Nanobody substitutions against a MarR family protein

The target, a MarR family protein from Lachnospiraceae, possibly one domain of it: MTEQIANGKTKILDFGLEEMQFYRGEIHMIKMVGDHPGIFISEMARGFNVTRAVVAKTVRKLEVHGFLEKKEDDEDKKRFCLFLTEKGKMAYKHI

The starting nanobody, numbered sequentially along the chain: QVKLEESGGGSVQAGGSLRLSCAASGHTDSHYYMGWFRQVPGKEREGVARISTSIGLPWYADSVRDRFTISQDNAKNTVYLQMNSLKLEDTAIYYCTLIRYGRGSSRKPIRVWGQGTQVTVSS

In silico complex, binder last:
């Protein structure tokens, strides 16, 4: 309880596989992708008023841990759309 | 079904301006994106601009950034593309599009296209 508050992290309860901790910004990005499937990194950066580099770093972490995935846009292959994985959807529901 | 009605377009000299409009009918309040792609015959179509209609976030291709502005009129379910400082390379057929993604990447998106509008920029 107090560890979550003191560190600015929110402990995500069991997903059946592992115990995870998220920073507030990571939770916000999971929520943004859940609310806006197919969002670009640049759109998310504008929405959070941060650089694309900050968003890209966080997206990469969430992707490596299996919460987000990228998919090429179906009509503009130079762009990647962001989606929640099934694990990401479970985290999204707790937010 | 969602239908898109496009208007605007035409011919202008380089440096001129045009405004495209695209009105959506039959859409829901679900989150979706509206915007434009363009295509020069014999080449792949490319994204130009889009807007997230629920929160108003615009996106622009690098080639049009600072010259084109996308905006929306929620009361009319209409988006606009203001094209300023037009260049010869902006000549193309411009297609309005609407896309709504499923929550996961495995769900096929619902995409609708307008009929296309010719934009011709001459020197």
């Amino acid at each position: 309880m107090t560890e979550q508050i003191a560190n600015g992290k929110t402990k995500i309860l069991d997903f059946g596989l592992e115990e995870m901790q998220f920073y507030r910004g990571e939770i916000h990005m999971i929520k943004m992708v859940g609310d806006h499937p197919g969002i670009f990194i640049s759109e998310m950066a504008r929405g959070f008023n941060v650089t694309r580099a900050v968003v890209a770093k966080t997206v990469r972490k969430l992707e490596v841990h299996g919460f987000l995935e990228k998919k090429e846009d179906d009509e503009d292959k130079k762009r990647f759309c962001l989606f929640l994985t099934e694990k990401g959807k479970m985290a999204y529901k707790h937010i | 079904q969602v239908k898109l009605e496009e208007s605007g377009g035409g011919s202008v000299q380089a440096g001129g301006s045009l405004r495209l409009s695209c009105a959506a009918s039959g859409h829901t309040d679900s989150h979706y994106y509206m915007g434009w792609f363009r295509q020069v015959p014999g080449k792949e179509r490319e994204g130009v601009a889009r807007i997230s209609t629920s929160i108003g976030l615009p996106w622009y291709a690098d080639s049009v950034r600072d010259r084109f502005t996308i905006s929306q009129d929620n009361a009319k379910n209409t988006v606009y593309l203001q094209m300023n400082s037009l260049k010869l390379e902006d000549t193309a057929i411009y297609y309005c599009t609407l896309i709504r993604y499923g929550r996961g990447s495995s769900r096929k998106p619902i995409r609708v296209w307008g009929q296309g509008t010719q934009v011709t920029v001459s020197s």

The site centered on the target's H36–F40 loop, flanked by a helix bearing E43 and R46, strands bearing K71 and F83, and an acidic loop, D73–D76. The nanobody reached it with all three CDRs and some framework. Every structure and outcome here was computed, and none was measured. Each trial was compared with the template, the best design up to that point.

Trial 1 made Y33->W in CDR1, where the tyrosine hydrogen-bonded to the backbone of target H36, P37 and I39. The variant ranked far lower. Tryptophan kept only the bond to P37 and lay against I39 and E43. Its larger ring probably could not replace a hydroxyl that both donates and accepts hydrogen bonds.

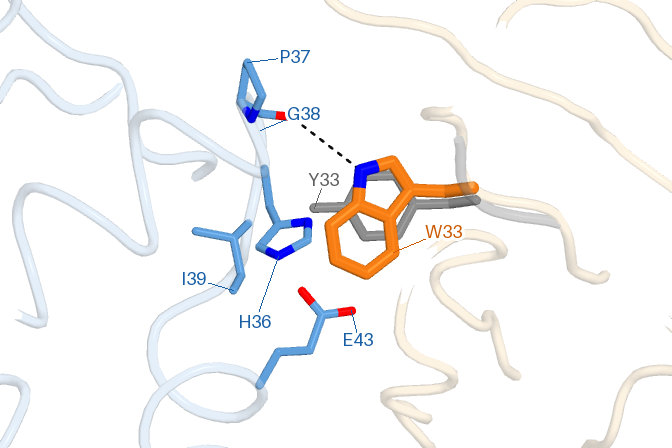
Y33->W near target H36, P37 and I39, with the old side chain gray, the new one orange and target residues blue. In every panel, a dashed line is a polar contact in that particular model; the text counts only contacts that most of the models share.

Trial 2 combined Y33->Q with R103->L, G104->I and S105->R in CDR3. Besides Y33's backbone bonds, R103 bonded to target G34 and Y92, G104 grazed F83, L84 and K89, and S105 bonded to E69 and K71. This ranked far lower, with no reliable placement on the target. Losing the tyrosine was a plausible cause, though not an isolated one.

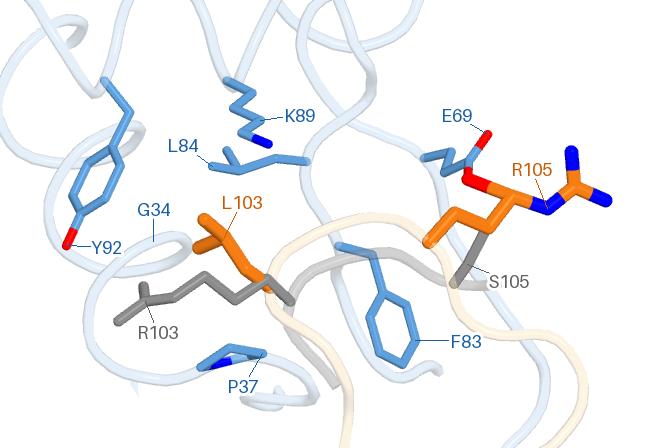
R103->L and S105->R near target G34, E69, F83 and Y92.

Trial 3 made H31->N in CDR1, replacing a histidine that touched and hydrogen-bonded to target H36. It ranked higher and became the template. Asparagine bonded to the backbone of target D35 instead, suggesting that a compact amide suited this edge of the loop.

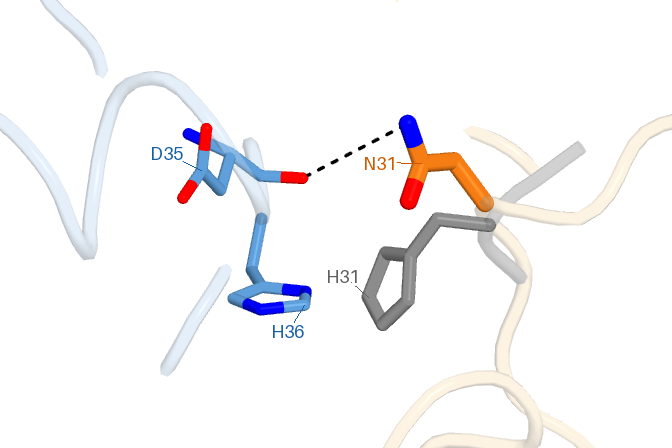
H31->N beside target D35 and H36.

Trial 4 tried N31->Y, replacing the amide bonded to target D35. The design fell far lower in rank. Tyrosine rested on target P37 without that bond, and binder S105 lost its hold on target K71. The bulky ring may have shifted the nanobody.

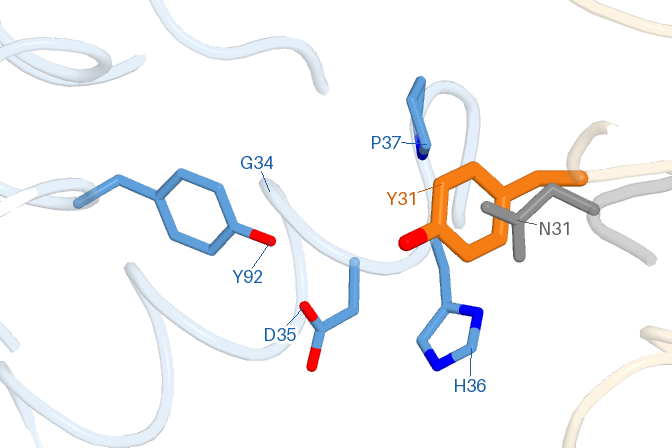
N31->Y near target D35, H36 and P37.

Trial 5 paired G102->W and S105->Y in CDR3. The glycine skimmed target P37 and F83, while the serine bonded to E69 and K71 and touched F83. The pair ranked lower. W102 gained no real contact, and Y105 lay against target K71 and F83 without either hydrogen bond. Extra packing by binder R103 apparently did not compensate.

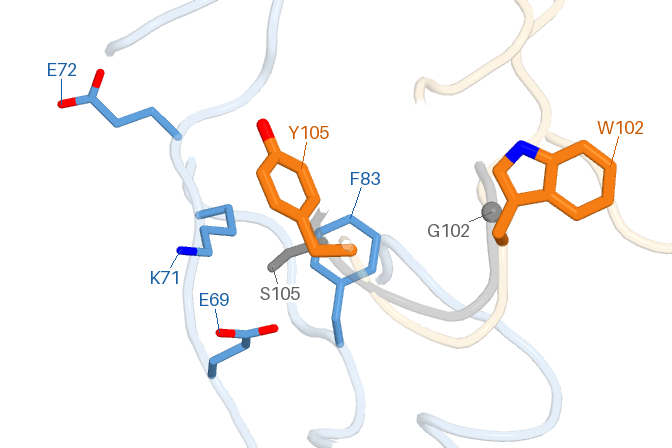
S105->Y and G102->W near target E69, K71 and F83.

Trial 6 made N31->S and Y33->F, plus R50->N and L57->M in CDR2. N31 and Y33 bonded to the target's backbone, and L57 lay against target R46 and G47. R50 bonded to target G38's backbone, rested on F40 and formed a salt bridge with E43. The result ranked far lower and could not be placed with confidence. Removing both Y33's hydroxyl and R50's charge likely undermined the polar core.

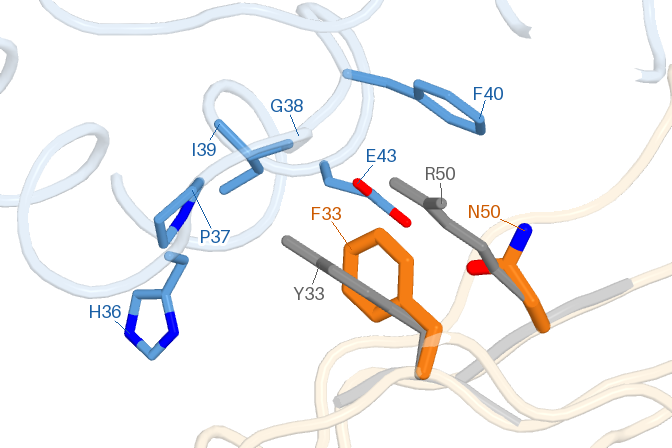
Y33->F and R50->N, laid onto the earlier pose, near target H36–F40 and E43.

Trial 7 combined I55->L and L57->V in CDR2 with S105->R and R111->P in CDR3. These positions touched target H36, R46 and G47, E69 and K71, and D73 and E75, respectively. The combination ranked lower. L55 added target M32 and V57 traded G47 for E43, but R105 left its partners and P111 lost the salt bridge to D73. Those polar losses may have outweighed the gains, which included a bridge from binder R107 to target E69.

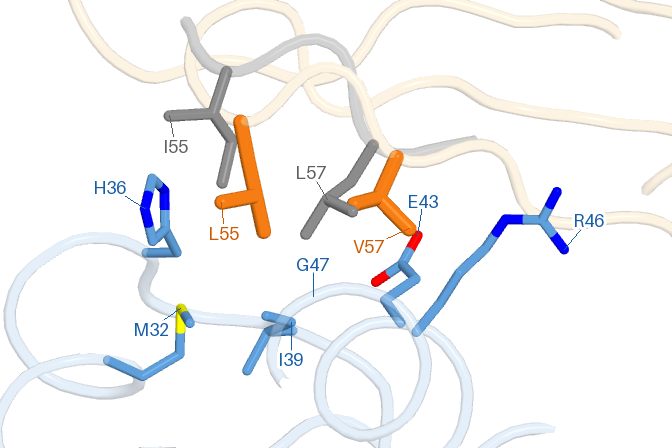
L57->V and I55->L near target M32, H36, E43 and R46.

Trial 8 made R50->A and R111->H, replacing the arginines paired with target E43 and D73. It ranked far lower, and the modelled complex was uncertain. Alanine has no charge and histidine is mostly neutral, so neither was likely to satisfy those carboxylates.

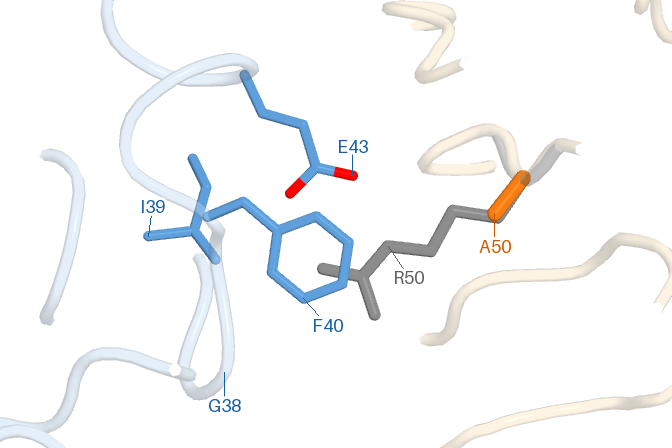
R50->A, laid onto the earlier pose, near target G38, F40 and E43.

Trial 9 brought together Y33->F, R50->S, L57->P and G104->L. Y33 and R50 held the target's central loop, L57 met its helix, and G104 brushed F83, L84 and K89. This design ranked far lower, with no dependable binding geometry. The core hydrogen bonds could again explain it, although proline may also have distorted CDR2.

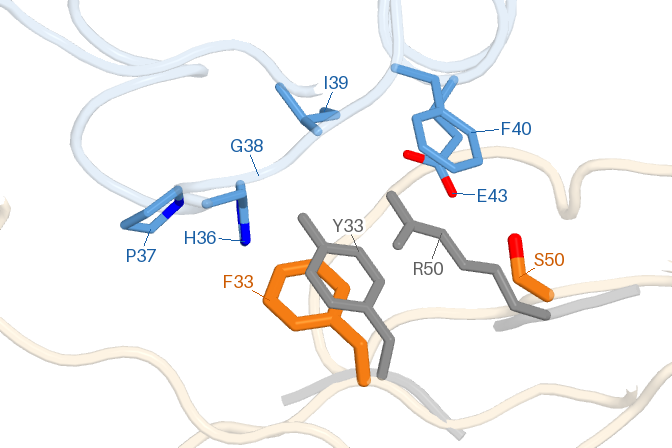
Y33->F and R50->S, laid onto the earlier pose, near target H36–F40 and E43.

Trial 10 made N31->L, R50->Q, R103->Y and G104->N. N31 bonded to target D35 and R50 to G38 and E43, while R103 and G104 only skirted the patch around F83 and K89. The ranking was far lower and the placement unresolved. Leucine's side chain cannot hydrogen-bond and glutamine cannot form a salt bridge, and either loss may have contributed.

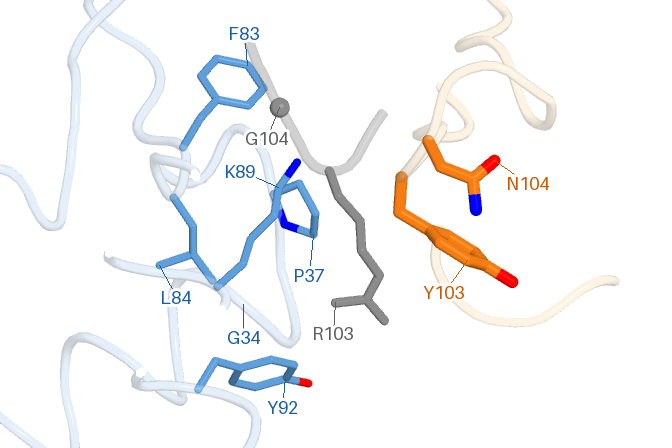
R103->Y and G104->N, laid onto the earlier pose, near target P37, F83 and K89.

Trial 11 tested I55->Y, L57->H, S105->V and R111->L. I55 and L57 lay against target H36, R46 and G47, while S105 and R111 had polar partners in E69, K71 and D73. The variant ranked far lower, without a trustworthy pose. Rings in CDR2 and nonpolar side chains facing acids were both possible causes.

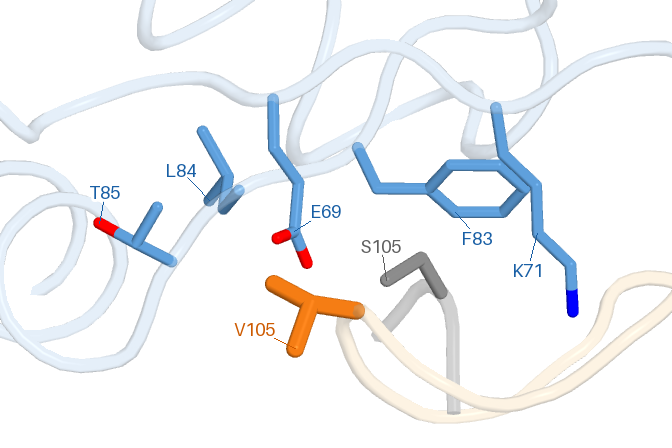
S105->V, laid onto the earlier pose, near target E69, K71 and F83.

Trial 12 paired R50->Y with R103->L. R50 engaged target G38, F40 and E43, whereas R103 made only glancing contacts around P37 and K89. The pair ranked far lower and found no convincing position. R50 was the likelier cause, since every design lacking it had fared this way, though it was never changed alone.

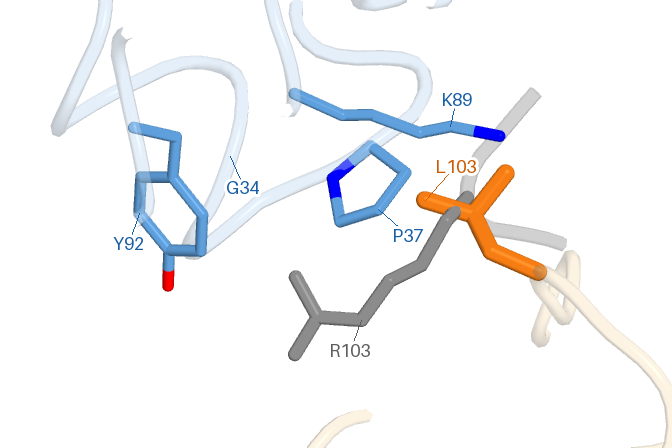
R103->L, laid onto the earlier pose, near target G34, P37, K89 and Y92.

Trial 13 made L57->Y and R111->Y, where leucine met target R46 and G47 and arginine bridged to D73. It ranked far lower. Y57 traded target R46 for M32, and Y111 still touched E75 but had no salt bridge. Binder Y101 and S105 also lost hydrogen bonds, so the rings may have disturbed the wider fit.

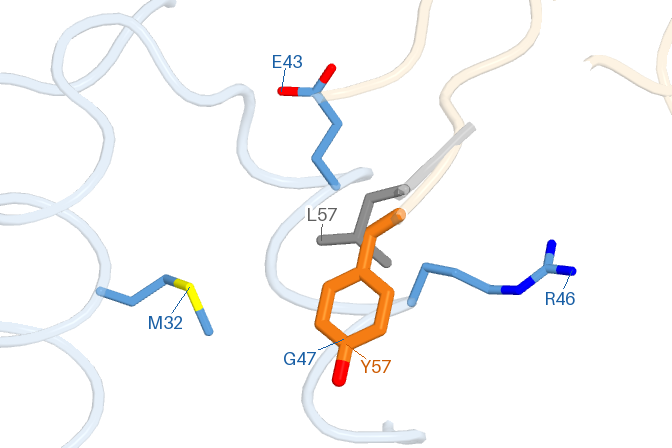
L57->Y near target M32, E43, R46 and G47.

Trial 14 made S106->G and R107->Y, at CDR3 positions with no consistent target contact. The design ranked higher, and both were carried forward. G106's backbone bonded to target K71, and Y107 settled against P37, F83 and K89, although binder Y101 and S105 lost their bonds to target D73 and E69. Glycine's flexibility may have helped the ring reach this largely nonpolar patch.

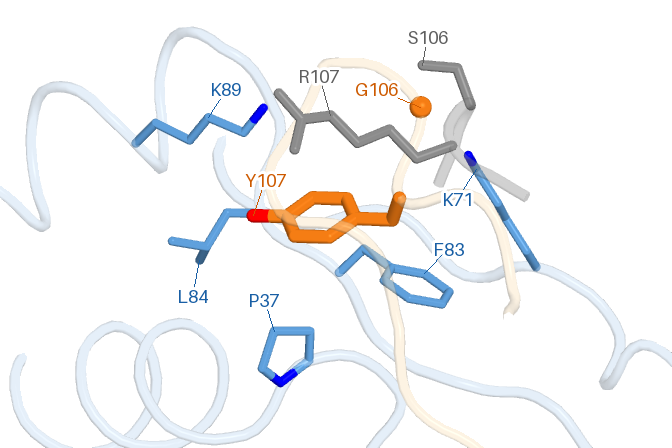
R107->Y and S106->G near target P37, K71, F83 and K89.

Trial 15 tried Y101->S and G106->W in CDR3. The tyrosine covered target P37, G38 and F83, and the glycine bonded to K71. Far lower in rank, this variant could not be positioned reliably. Serine probably left the patch uncovered, and tryptophan may have strained the loop.

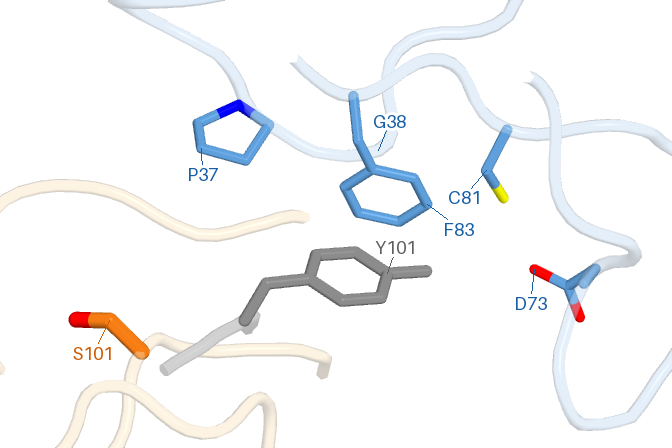
Y101->S, laid onto the earlier pose, near target P37, G38 and F83.

Trial 16 combined S52->V and L57->I in CDR2 with R103->L and G104->D. L57 touched target R46 and G47, G104 grazed K89, and the others had no lasting contact. It ranked higher and became the template. V52 fitted against target H36 and E43, I57 added E43, and binder Y33 gained packing on target P37 and I39. L103 and D104 made little or no contact, so snugger CDR2 packing was the likeliest explanation, though nothing was isolated.

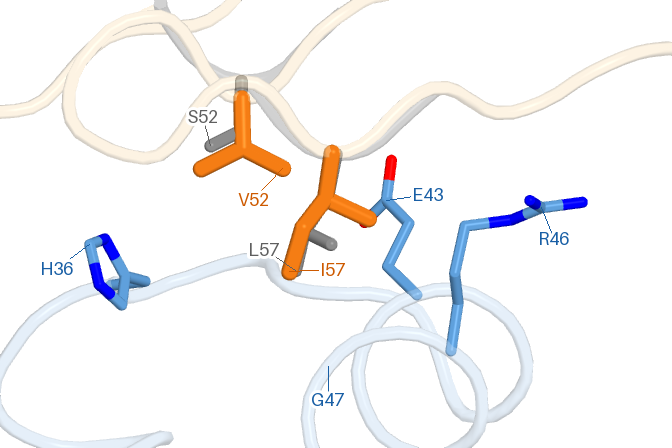
L57->I and S52->V near target H36, E43, R46 and G47.

Trial 17 made I99->P and Y107->R in CDR3. I99 just reached target D74, and Y107 covered P37, F83 and K89. The variant ranked far lower. P99 made no stable contact and R107 merely brushed target K71, while binder Y101 and S105 regained their hydrogen bonds. Losing the aromatic packing probably mattered, and proline may have reshaped the loop's base.

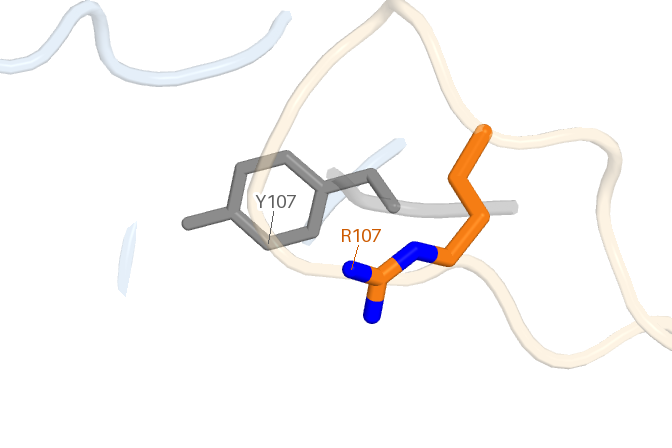
Y107->R, with the old binder laid onto the new pose and no target residue close enough to draw.

Trial 18 made I99->K alone, replacing the isoleucine at the fringe of target D74. It ranked lower. Lysine formed salt bridges with target D73 and E75, but binder Y33 lost packing on P37 and G38, and framework F37 lost target D76. Exposed salt bridges often contribute little, and these seemingly came at the core's expense.

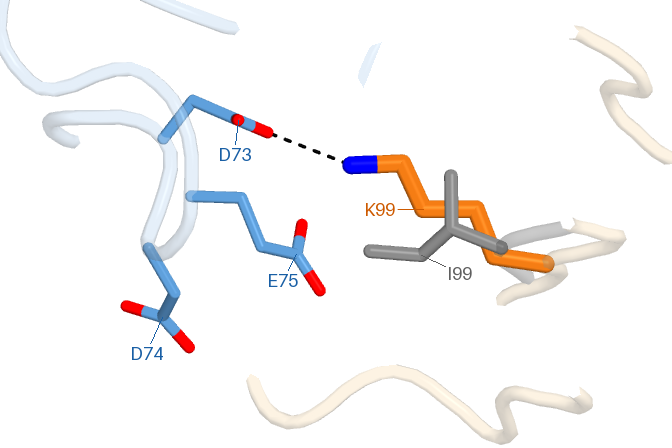
I99->K beside target D73, D74 and E75.

Trial 19 paired Y101->W with P109->L in CDR3, where tyrosine covered target P37, G38 and F83 and proline touched D74. The pair ranked lower. W101 lay against target H36 and P37, L109 moved to P37 and F83, and binder Y33 lost packing on target I39. The loop appeared to have rearranged into a poorer fit.

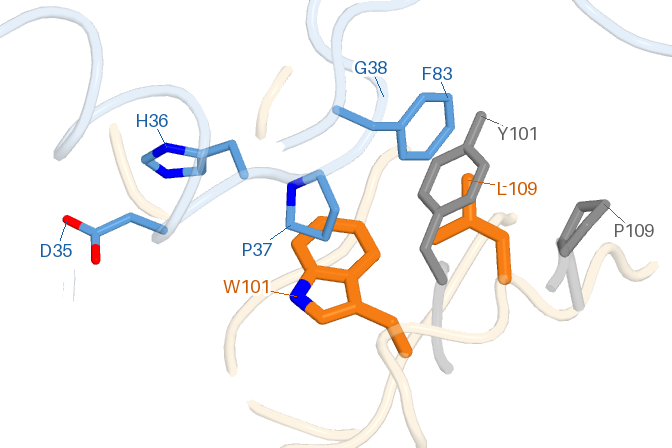
Y101->W and P109->L, with the old binder laid onto the new pose, near target H36, P37 and F83.

The best design came from trial 16 and carried H31->N, S52->V, L57->I, R103->L, G104->D, S106->G and R107->Y. It ranked far higher than the start, with a confidently predicted interface.

Its sequence: QVKLEESGGGSVQAGGSLRLSCAASGHTDSNYYMGWFRQVPGKEREGVARIVTSIGIPWYADSVRDRFTISQDNAKNTVYLQMNSLKLEDTAIYYCTLIRYGLDSGYKPIRVWGQGTQVTVSS

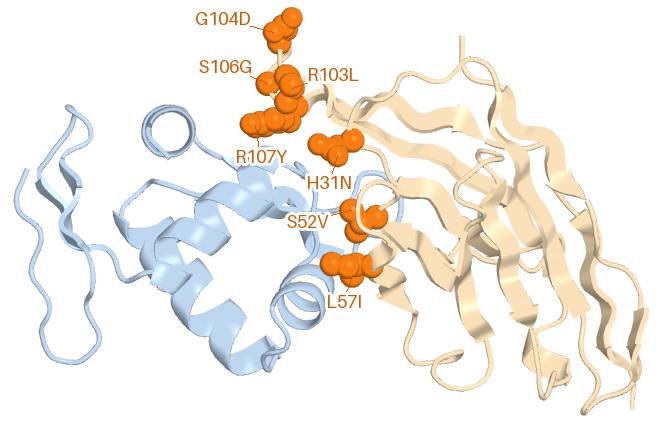
The final complex, with the target pale blue, the binder pale orange and side chains differing from the start as orange spheres.

The predictions favored a binder that hydrogen-bonded to the backbone of target D35–I39, using asparagine at 31, tyrosine at 33 and arginine at 50, which also paired with target E43. Around that core they favored aliphatic side chains at binder 52, 55 and 57, against target H36 and the helix. Tyrosines at 101 and 107 covered target P37 and F83, with glycine at 106 bonding to K71 and arginine at 111 facing the acidic loop. Binder F37, G47, P58, W59 and W113 also made contact but were never varied.

The predictions argued against larger rings at binder 31 and 33, and against extra charge at 99. Designs that replaced R50, Y101 or R111, or put rings at 57, also ranked lower, though always with other substitutions present. New contacts were generally not worth having when they displaced the hold on the target's central loop.